# Sequence changes in a minibinder against a bacterial nitroreductase

The target is a bacterial nitroreductase.

Target sequence: MAGEPSAQPPPRGLARFLMRAPIWLYRLGLGWLLGKRFLLLTHTGRKTGRPRQNVLEVVRHDRPTGVYIVASGWGEKSQWFRNIQKTPEVLIQVGSRRMEATTVRLSPAEGQRELLDYSRRYPFAFRAITRRMLGQAVPATEQECLRLAQWVPLMALRTKQRKL

Starting binder sequence: EEEDDDEEFDPIVVLQFLLYLYKRFKKEGVSDDALEFVKFYVKKIAKAFPKDDDIDDFIKAFLKEMDEE

Predicted structure:
Amino acid sequence: MAGEPSAQPPPRGLARFLMRAPIWLYRLGLGWLLGKRFLLLTHTGRKTGRPRQNVLEVVRHDRPTGVYIVASGWGEKSQWFRNIQKTPEVLIQVGSRRMEATTVRLSPAEGQRELLDYSRRYPFAFRAITRRMLGQAVPATEQECLRLAQWVPLMALRTKQRKL
Amino acid sequence: EEEDDDEEFDPIVVLQFLLYLYKRFKKEGVSDDALEFVKFYVKKIAKAFPKDDDIDDFIKAFLKEMDEE
Repeated sequence: MAGEPSAQPPPRGLARFLMRAPIWLYRLGLGWLLGKRFLLLTHTGRKTGRPRQNVLEVVRHDRPTGVYIVASGWGEKSQWFRNIQKTPEVLIQVGSRRMEATTVRLSPAEGQRELLDYSRRYPFAFRAITRRMLGQAVPATEQECLRLAQWVPLMALRTKQRKL
Repeated sequence: EEEDDDEEFDPIVVLQFLLYLYKRFKKEGVSDDALEFVKFYVKKIAKAFPKDDDIDDFIKAFLKEMDEE
């Protein structure tokens, strides 16, 4: 089903390289430049079984629990989201720290609260997400964030810190 | 054989990444060459996605923030 009316074809050449370049920062040991704002996700391809990598924005890091919240800005159609539905065990790298984690999908109510908080910290990114998913920029109200949470899956990455 | 890697690049995430780097480089006093590289990168993303309203809006906000006090 082609449910992507605004999707563009993938870029080629230099643009494709630039779109994937953040992965190389982590591979080259330069992940510390990205602080705790981004993470590298290594997930298992649901069809190939091979490791796949993507860089995600951290919506929130809950320090007491060690949980990282991320969102699928393309909804349920992204490959990384679909892959972790089958294989929720992943590896993440935040800065220079590599951690094993298990992914769990947040409820819409939990997602609503995270999106409200996110909008206060990153208003430009929130506006972009609402325009993409809702067709127009909307205010960060409880109602609009609950509506947005129906389309933007949020995932908790629960870290396992005793693995060596 | 079916693909299970992301074919869809998320330019918004890349632009957020670049804005973060720009702010960090500027705050820490990194060379003007590093700041110009970030601007070059943003321009290449914009050229790759012409007529994407979300990307255009993000780039306008990016440029406005770079002109800020």

All structures and outcomes below are computed predictions of the binding interface, not measurements.

## p.Asp6Ser/p.Ile12Trp/p.Val13Lys

Predicted binding after p.Asp6Ser/p.Ile12Trp/p.Val13Lys is on par with that of the parent sequence, here the starting binder, which is kept. In the parent, the binder's loop residue Asp6 hydrogen-bonds to target Asn54 and the backbone of Gln79 and Trp80. In the binder's first helix, Ile12 rests against target Ala128, and Val13 grazes target Phe38 and Val55. The candidate cannot be placed reliably, so the tie is weak evidence that these changes are tolerated.

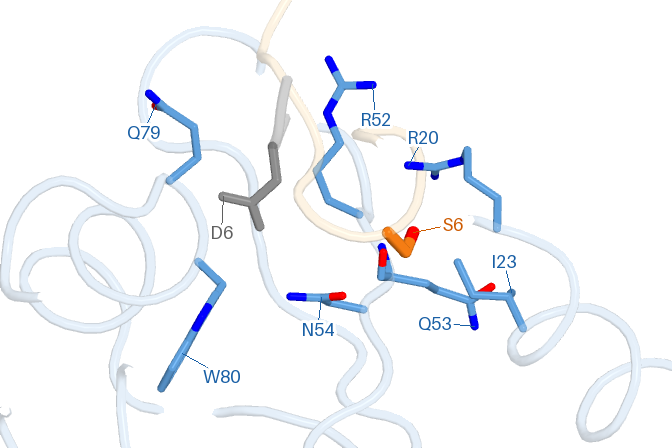
Position 6 in p.Asp6Ser, overlaid on the parent's pose near target Asn54, Gln79 and Trp80, with the old side chain gray, the new one orange and target residues blue. The close-ups each come from a single predicted structure, whose polar contacts are dashed; some don't hold up in repeat predictions, and the text doesn't count them.

## p.Asp4Asn/p.Gln16His/p.Phe58Met

In the p.Asp4Asn/p.Gln16His/p.Phe58Met candidate, the modelled interaction with the target is preserved, and the parent stays. Binder Asn4 loses the aspartate's salt bridge to target Arg52 and its hydrogen bonds around target Arg46 to Thr48. Binder His16 retains the hydrogen bond to target Glu57, while Met58 brushes target Phe124 and Ala128. New salt bridges, from binder Asp6 to target Arg52 and binder Glu7 to target Arg20, may offset the loss.

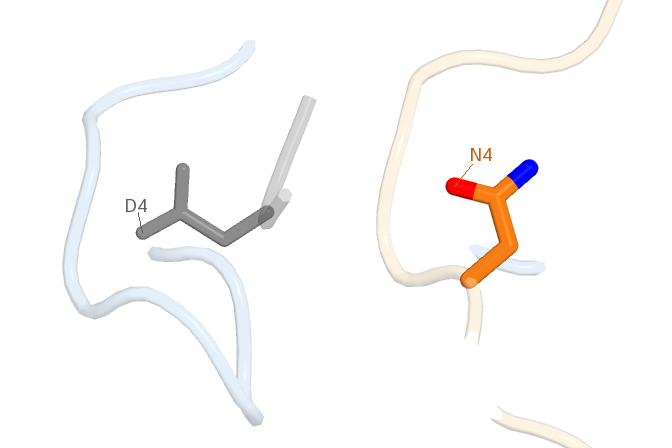
The p.Asp4Asn site with the old binder overlaid on the new pose, and no target residue near enough to draw.

## p.Lys47Ala

Predicted binding strength for p.Lys47Ala seems level with that of the parent sequence, which is retained. Position 47, in the binder's second helix, makes no lasting target contact as lysine or alanine, which probably explains the tolerance.

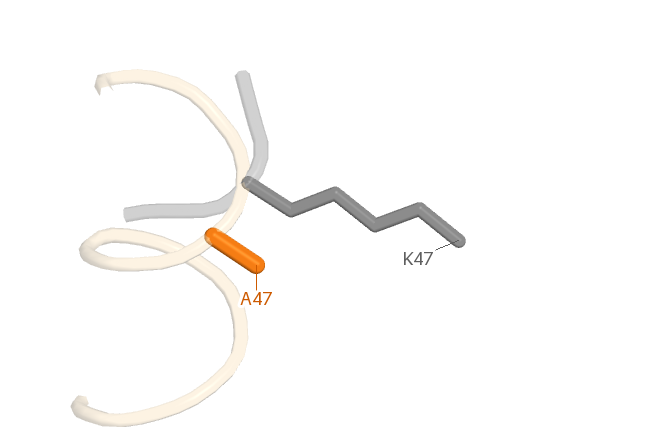
The p.Lys47Ala site, with no target residue near enough to draw.

## p.Phe58Leu

Applied to the parent sequence, p.Phe58Leu is predicted to favor binding, and it is carried forward. Phe58, in the binder's third helix, has no consistent contact, whereas leucine settles against target Phe124 and Ala128. Binder Ile12 also gains target Ile129. A compact, branched side chain may suit this nonpolar patch better than a rigid ring or the flexible methionine, which only brushed it.

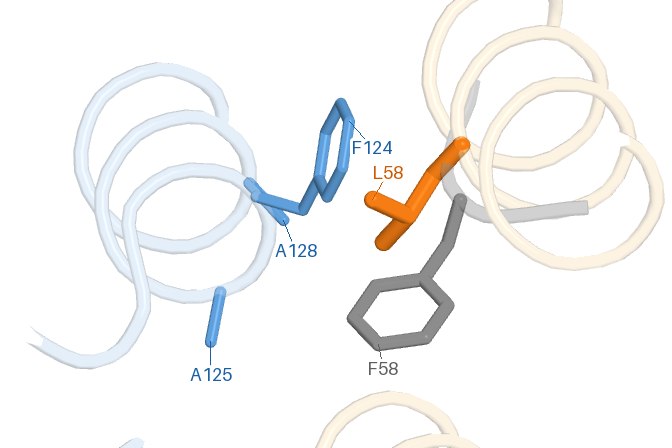
The p.Phe58Leu change beside target Phe124, Ala125 and Ala128.

## p.Ile12Arg

Computed binding after p.Ile12Arg is far worse than that of the parent sequence, so the change is dropped. Binder Ile12 lies against target Ala125, Ala128, Ile129 and Arg132. The candidate has no dependable placement, but a likely cause is that arginine brings charge into a largely nonpolar site, beside a target arginine.

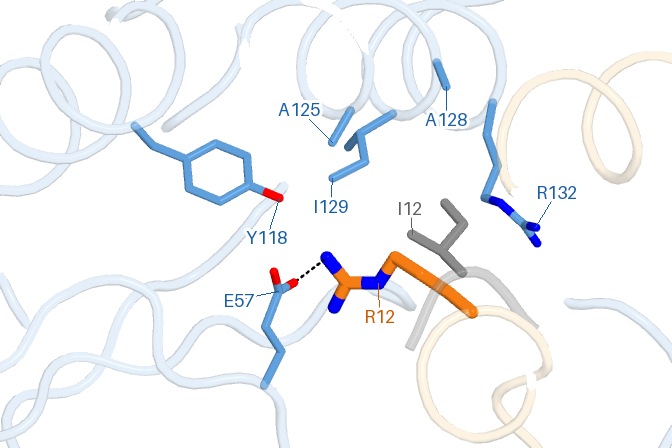
The p.Ile12Arg change among target Ala125, Ala128, Ile129 and Arg132.

## p.Glu3Trp/p.Tyr20Ile/p.Tyr41Trp

In the p.Glu3Trp/p.Tyr20Ile/p.Tyr41Trp candidate, the predicted interaction is weakened, and the parent stays. In the parent, binder Glu3 forms a salt bridge with target Arg46. Binder Tyr20 covers target Leu34, Arg37 and Phe38, and binder Tyr41 touches target Leu18 and hydrogen-bonds to its backbone. The changes remove a charge and both hydroxyls, but the candidate's position is uncertain and no single change can be blamed.

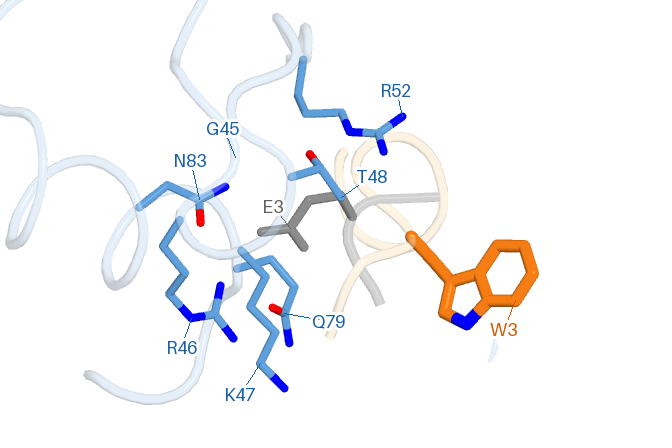
The p.Glu3Trp change, overlaid on the parent's pose near target Arg46, Lys47 and Thr48.

## p.Glu3Trp/p.Glu7Leu/p.Arg24Phe

Modelled binding strength for p.Glu3Trp/p.Glu7Leu/p.Arg24Phe seems far lower than for the parent sequence, which is kept. Binder Glu3 again gives up the charge that pairs with target Arg46, while Glu7 has no regular partner. Binder Arg24 hydrogen-bonds to the backbone of target Trp32 and Leu33, which phenylalanine's side chain cannot do. No reliable placement emerges. Both candidates carrying Trp3 fare poorly, though neither isolates it.

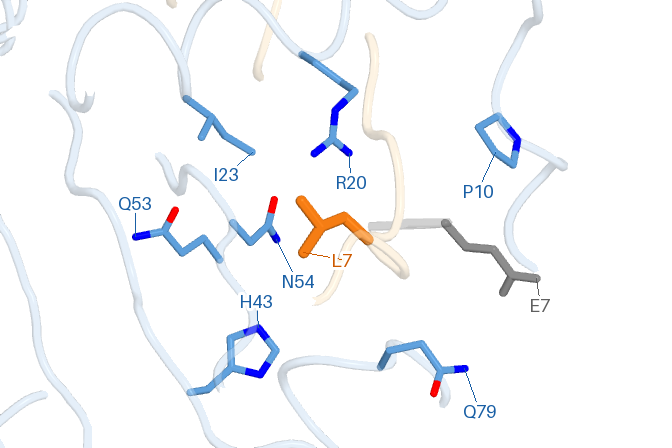
The p.Glu7Leu change, overlaid on the parent's pose near target Arg20, Gln53 and Asn54.

## p.Phe9Gln

On the parent sequence, p.Phe9Gln favors binding in the model and is carried forward. Phe9, just before the binder's first helix, leans on target Met19 and Arg20. Glutamine keeps Met19, reaches target Val55 and hydrogen-bonds to its backbone. Binder Val13 also closes onto target Val55 and Leu56. The gain plausibly comes from an amide satisfying a strand backbone group that a phenyl ring cannot.

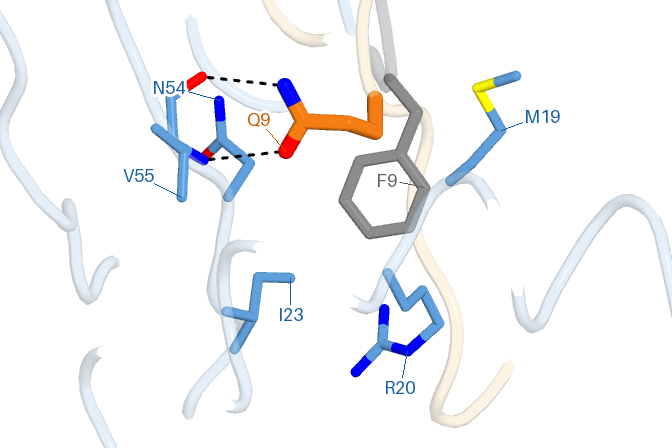
The p.Phe9Gln change beside target Met19, Arg20 and Val55.

## p.Glu8Gly

Expected binding after p.Glu8Gly matches that of the parent sequence, which stays. The binder's loop residue Glu8 touches target Gln79, while glycine only skims target Asn54. The glutamate side chain appears to contribute little.

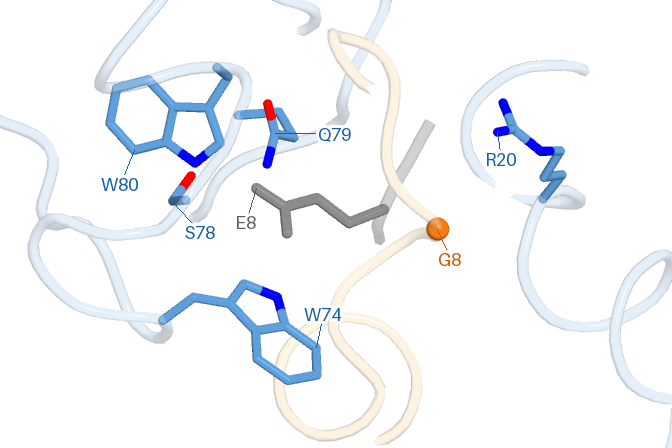
The p.Glu8Gly change near target Ser78, Gln79 and Trp80.

## p.Arg24Tyr

With p.Arg24Tyr, the computed interaction is preserved, and the change is not adopted. In the binder's first helix, tyrosine loses arginine's hydrogen bond to the backbone of target Leu33 but still lies against that residue. Covering Leu33 may therefore matter more than the bond.

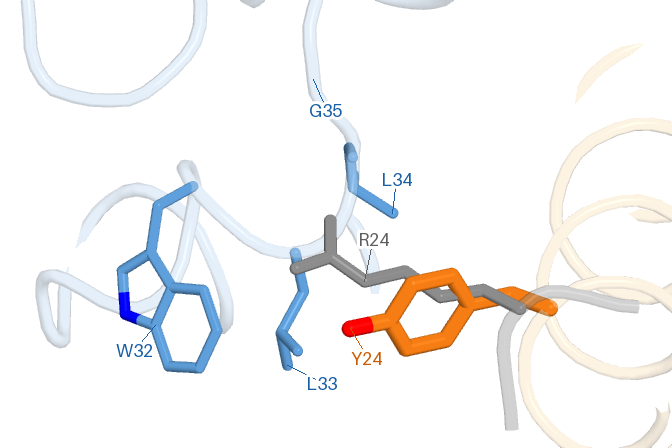
The p.Arg24Tyr change beside target Trp32, Leu33 and Leu34.

## p.Phe62Leu

Predicted binding strength for p.Phe62Leu seems level with that of the parent sequence, which is retained. Phe62, in the binder's third helix, contacts target Phe124 and Ala128, while the smaller leucine just reaches Phe124. A salt bridge gained between binder Asp57 and target Arg131 may compensate.

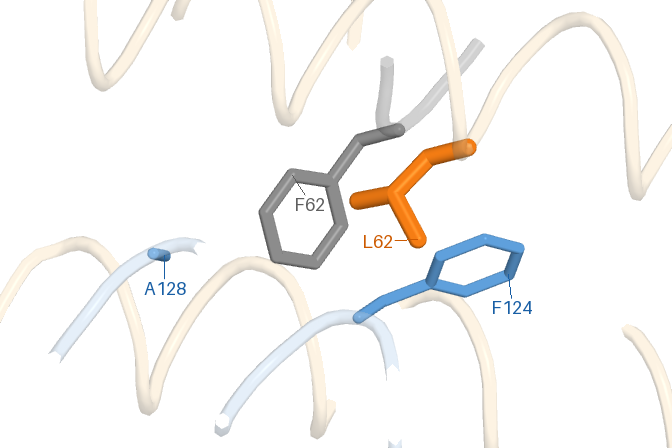
The p.Phe62Leu change beside target Phe124 and Ala128.

## p.Asp53Glu

Applied to the parent sequence, p.Asp53Glu is expected to favor binding, and it is carried forward. Neither side chain at this position in the binder's third helix keeps contact with the target. Elsewhere, binder Ile45 gains target Leu18 and binder Phe49 loses target Met19. Glutamate generally suits helices better than aspartate, but the contacts do not explain the gain.

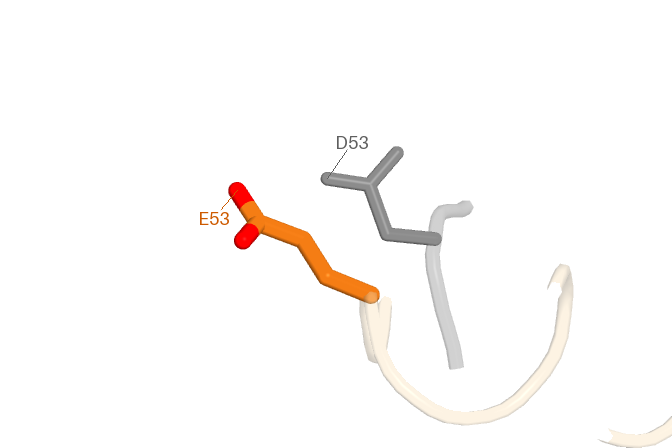
The p.Asp53Glu site, with no target residue near enough to draw.

## p.Glu7Tyr/p.Gln16Arg/p.Lys23Ala

Modelled binding after p.Glu7Tyr/p.Gln16Arg/p.Lys23Ala is worse than that of the parent sequence, which stays. Binder Tyr7 gains contact with target Arg16 and Arg20, and position 23 remains out of contact. Binder Gln16 touches target Phe38 and hydrogen-bonds to target Glu57; its arginine replacement forms a salt bridge with Glu57 but sits near the like charge of target Arg37. The binder also moves, its Leu19 leaving target Phe124 and its Phe62 leaving target Ala128. Repulsion may contribute, although the changes cannot be separated.

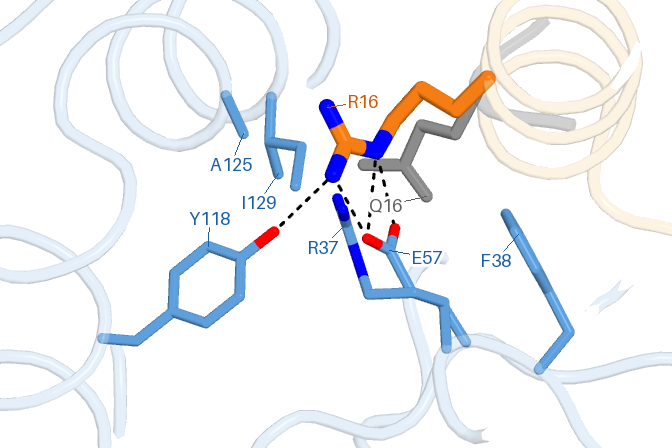
The p.Gln16Arg change among target Arg37, Phe38 and Glu57.

## p.Asp56Gln

In the p.Asp56Gln candidate, the predicted interaction is weakened, and the change is dropped. Position 56, in the binder's third helix, has no persistent target contact before or after. The effect appears indirect: binder Gln16 loses its hydrogen bond to target Glu57, and binder Pro11 and Ile12 lose target Met19 and Ile129, respectively, despite gains elsewhere. Why this happens is unclear.

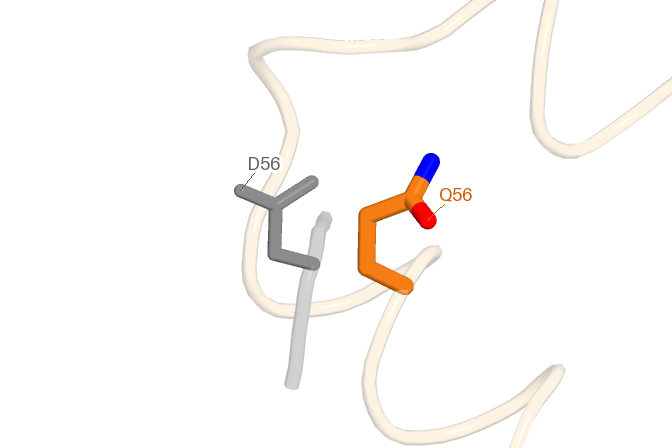
The p.Asp56Gln site, with no target residue near enough to draw.

## p.Arg24Val

Computed binding strength for p.Arg24Val seems lower than for the parent sequence, which is kept. Valine loses the backbone hydrogen bond to target Leu33 and scarcely reaches that residue. The binder repositions, again losing its Leu19 and Phe62 contacts with target Phe124 and Ala128. Since tyrosine does without the same bond at no apparent cost, short reach is the likelier problem.

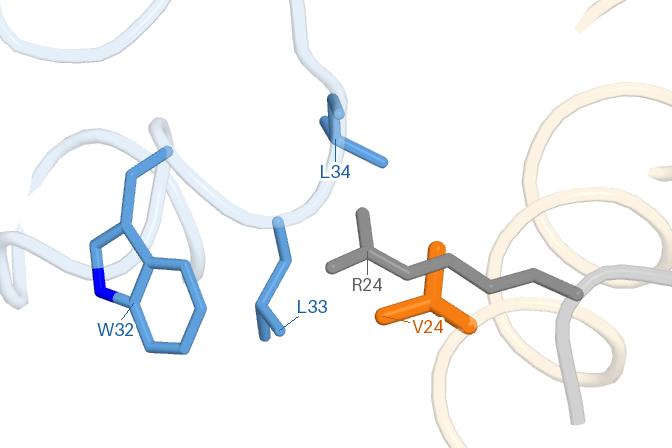
The p.Arg24Val change beside target Trp32, Leu33 and Leu34.

## p.Glu1Ser/p.Pro11Leu/p.Val13Ile

Together, p.Glu1Ser/p.Pro11Leu/p.Val13Ile are predicted to favor binding over the parent sequence, and all are carried forward. Binder Ser1 gives up glutamate's salt bridge with target Lys47, while binder Asp4 gains contact with that lysine and Asp5 hydrogen-bonds to target Thr48. Binder Leu11 keeps proline's contact with target Met19 but loses target Trp74. Binder Ile13 meets target Phe38, Val55 and Leu56, as valine does. Slightly larger aliphatic side chains may fill these sites better, but no change earns the credit alone.

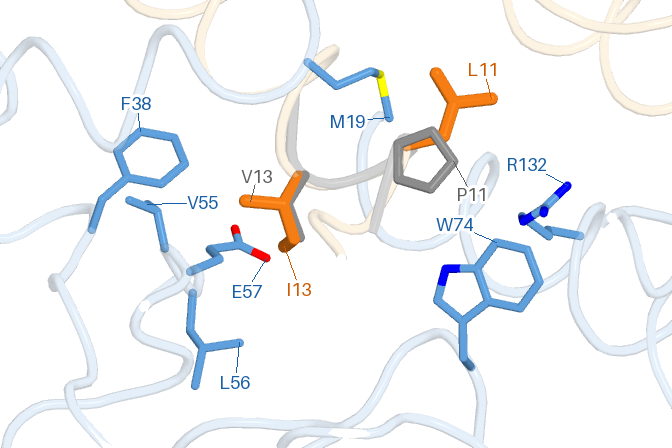
The p.Val13Ile and p.Pro11Leu changes near target Met19, Phe38, Val55 and Leu56.

## p.Ile45Val

Expected binding after p.Ile45Val is on par with that of the parent sequence, which stays. Ile45, in the binder's second helix, rests against target Leu18, whereas valine only grazes target Met19. New contacts from binder Phe49 to target Gln8 and binder Ile55 to target Pro9 may balance the loss.

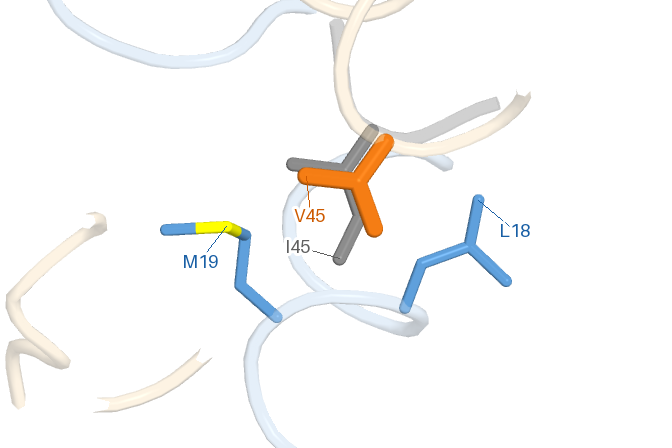
The p.Ile45Val change beside target Leu18 and Met19.

## p.Ile13Tyr

In the p.Ile13Tyr candidate, the modelled interaction is greatly weakened, and the change is dropped. Binder Ile13 nestles among target Phe38, Val55 and Leu56, but tyrosine leaves them and only brushes target Gly73. Binder Gln9 also loses its packing against target Val55, and binder Leu21 loses target Leu34. The ring is probably too bulky for this site.

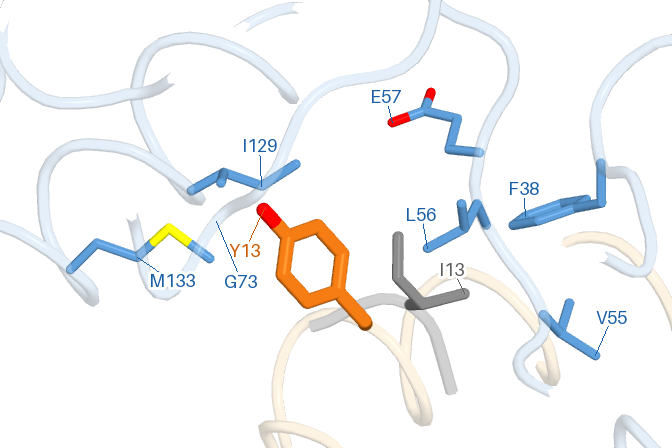
The p.Ile13Tyr change near target Phe38, Val55, Leu56 and Gly73.

## The resulting design and what the predictions favor

The best design overall carries p.Glu1Ser/p.Phe9Gln/p.Pro11Leu/p.Val13Ile/p.Asp53Glu/p.Phe58Leu. It is predicted to bind far better than the starting binder, with a confidently modelled interface.

Final binder sequence: SEEDDDEEQDLIIVLQFLLYLYKRFKKEGVSDDALEFVKFYVKKIAKAFPKDEDIDDLIKAFLKEMDEE

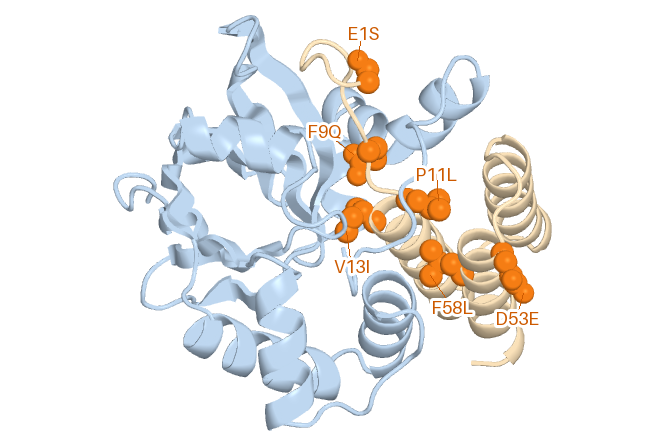
The whole final complex, with the target pale blue, the binder pale orange and side chains that differ from the start as orange spheres.

The predictions favor a largely nonpolar first helix at the center of the interface. Binder positions 12 and 13 suit branched aliphatic side chains, facing target Ala128 and Ile129, and target Phe38, Val55 and Leu56, respectively. Binder Leu11 and Val14 cover target Met19, while binder Phe17, Tyr20 and Leu21 gather around target Leu34. Position 24 appears to need enough length to reach target Leu33, as arginine and tyrosine have.

On the flanks, binder Tyr41 and Ile45 meet target Leu18, and binder Phe62 meets target Phe124. Leucine is favored at position 58, although its own contact does not persist in the final model.

The favored polar groups have specific partners: binder Gln9 with the backbone of target Val55, Gln16 with target Glu57, and Asp57 with target Arg131. The binder's acidic loop complements target Arg20 and Arg52, though some of its charges appear dispensable.

The predictions argue against arginine at binder position 12, tyrosine at 13 and a short side chain at 24. Arginine at 16 and tryptophan at 3 are suspect, but appear only alongside other changes. Positions 53 and 56 show that even residues without target contact can move predicted binding in either direction.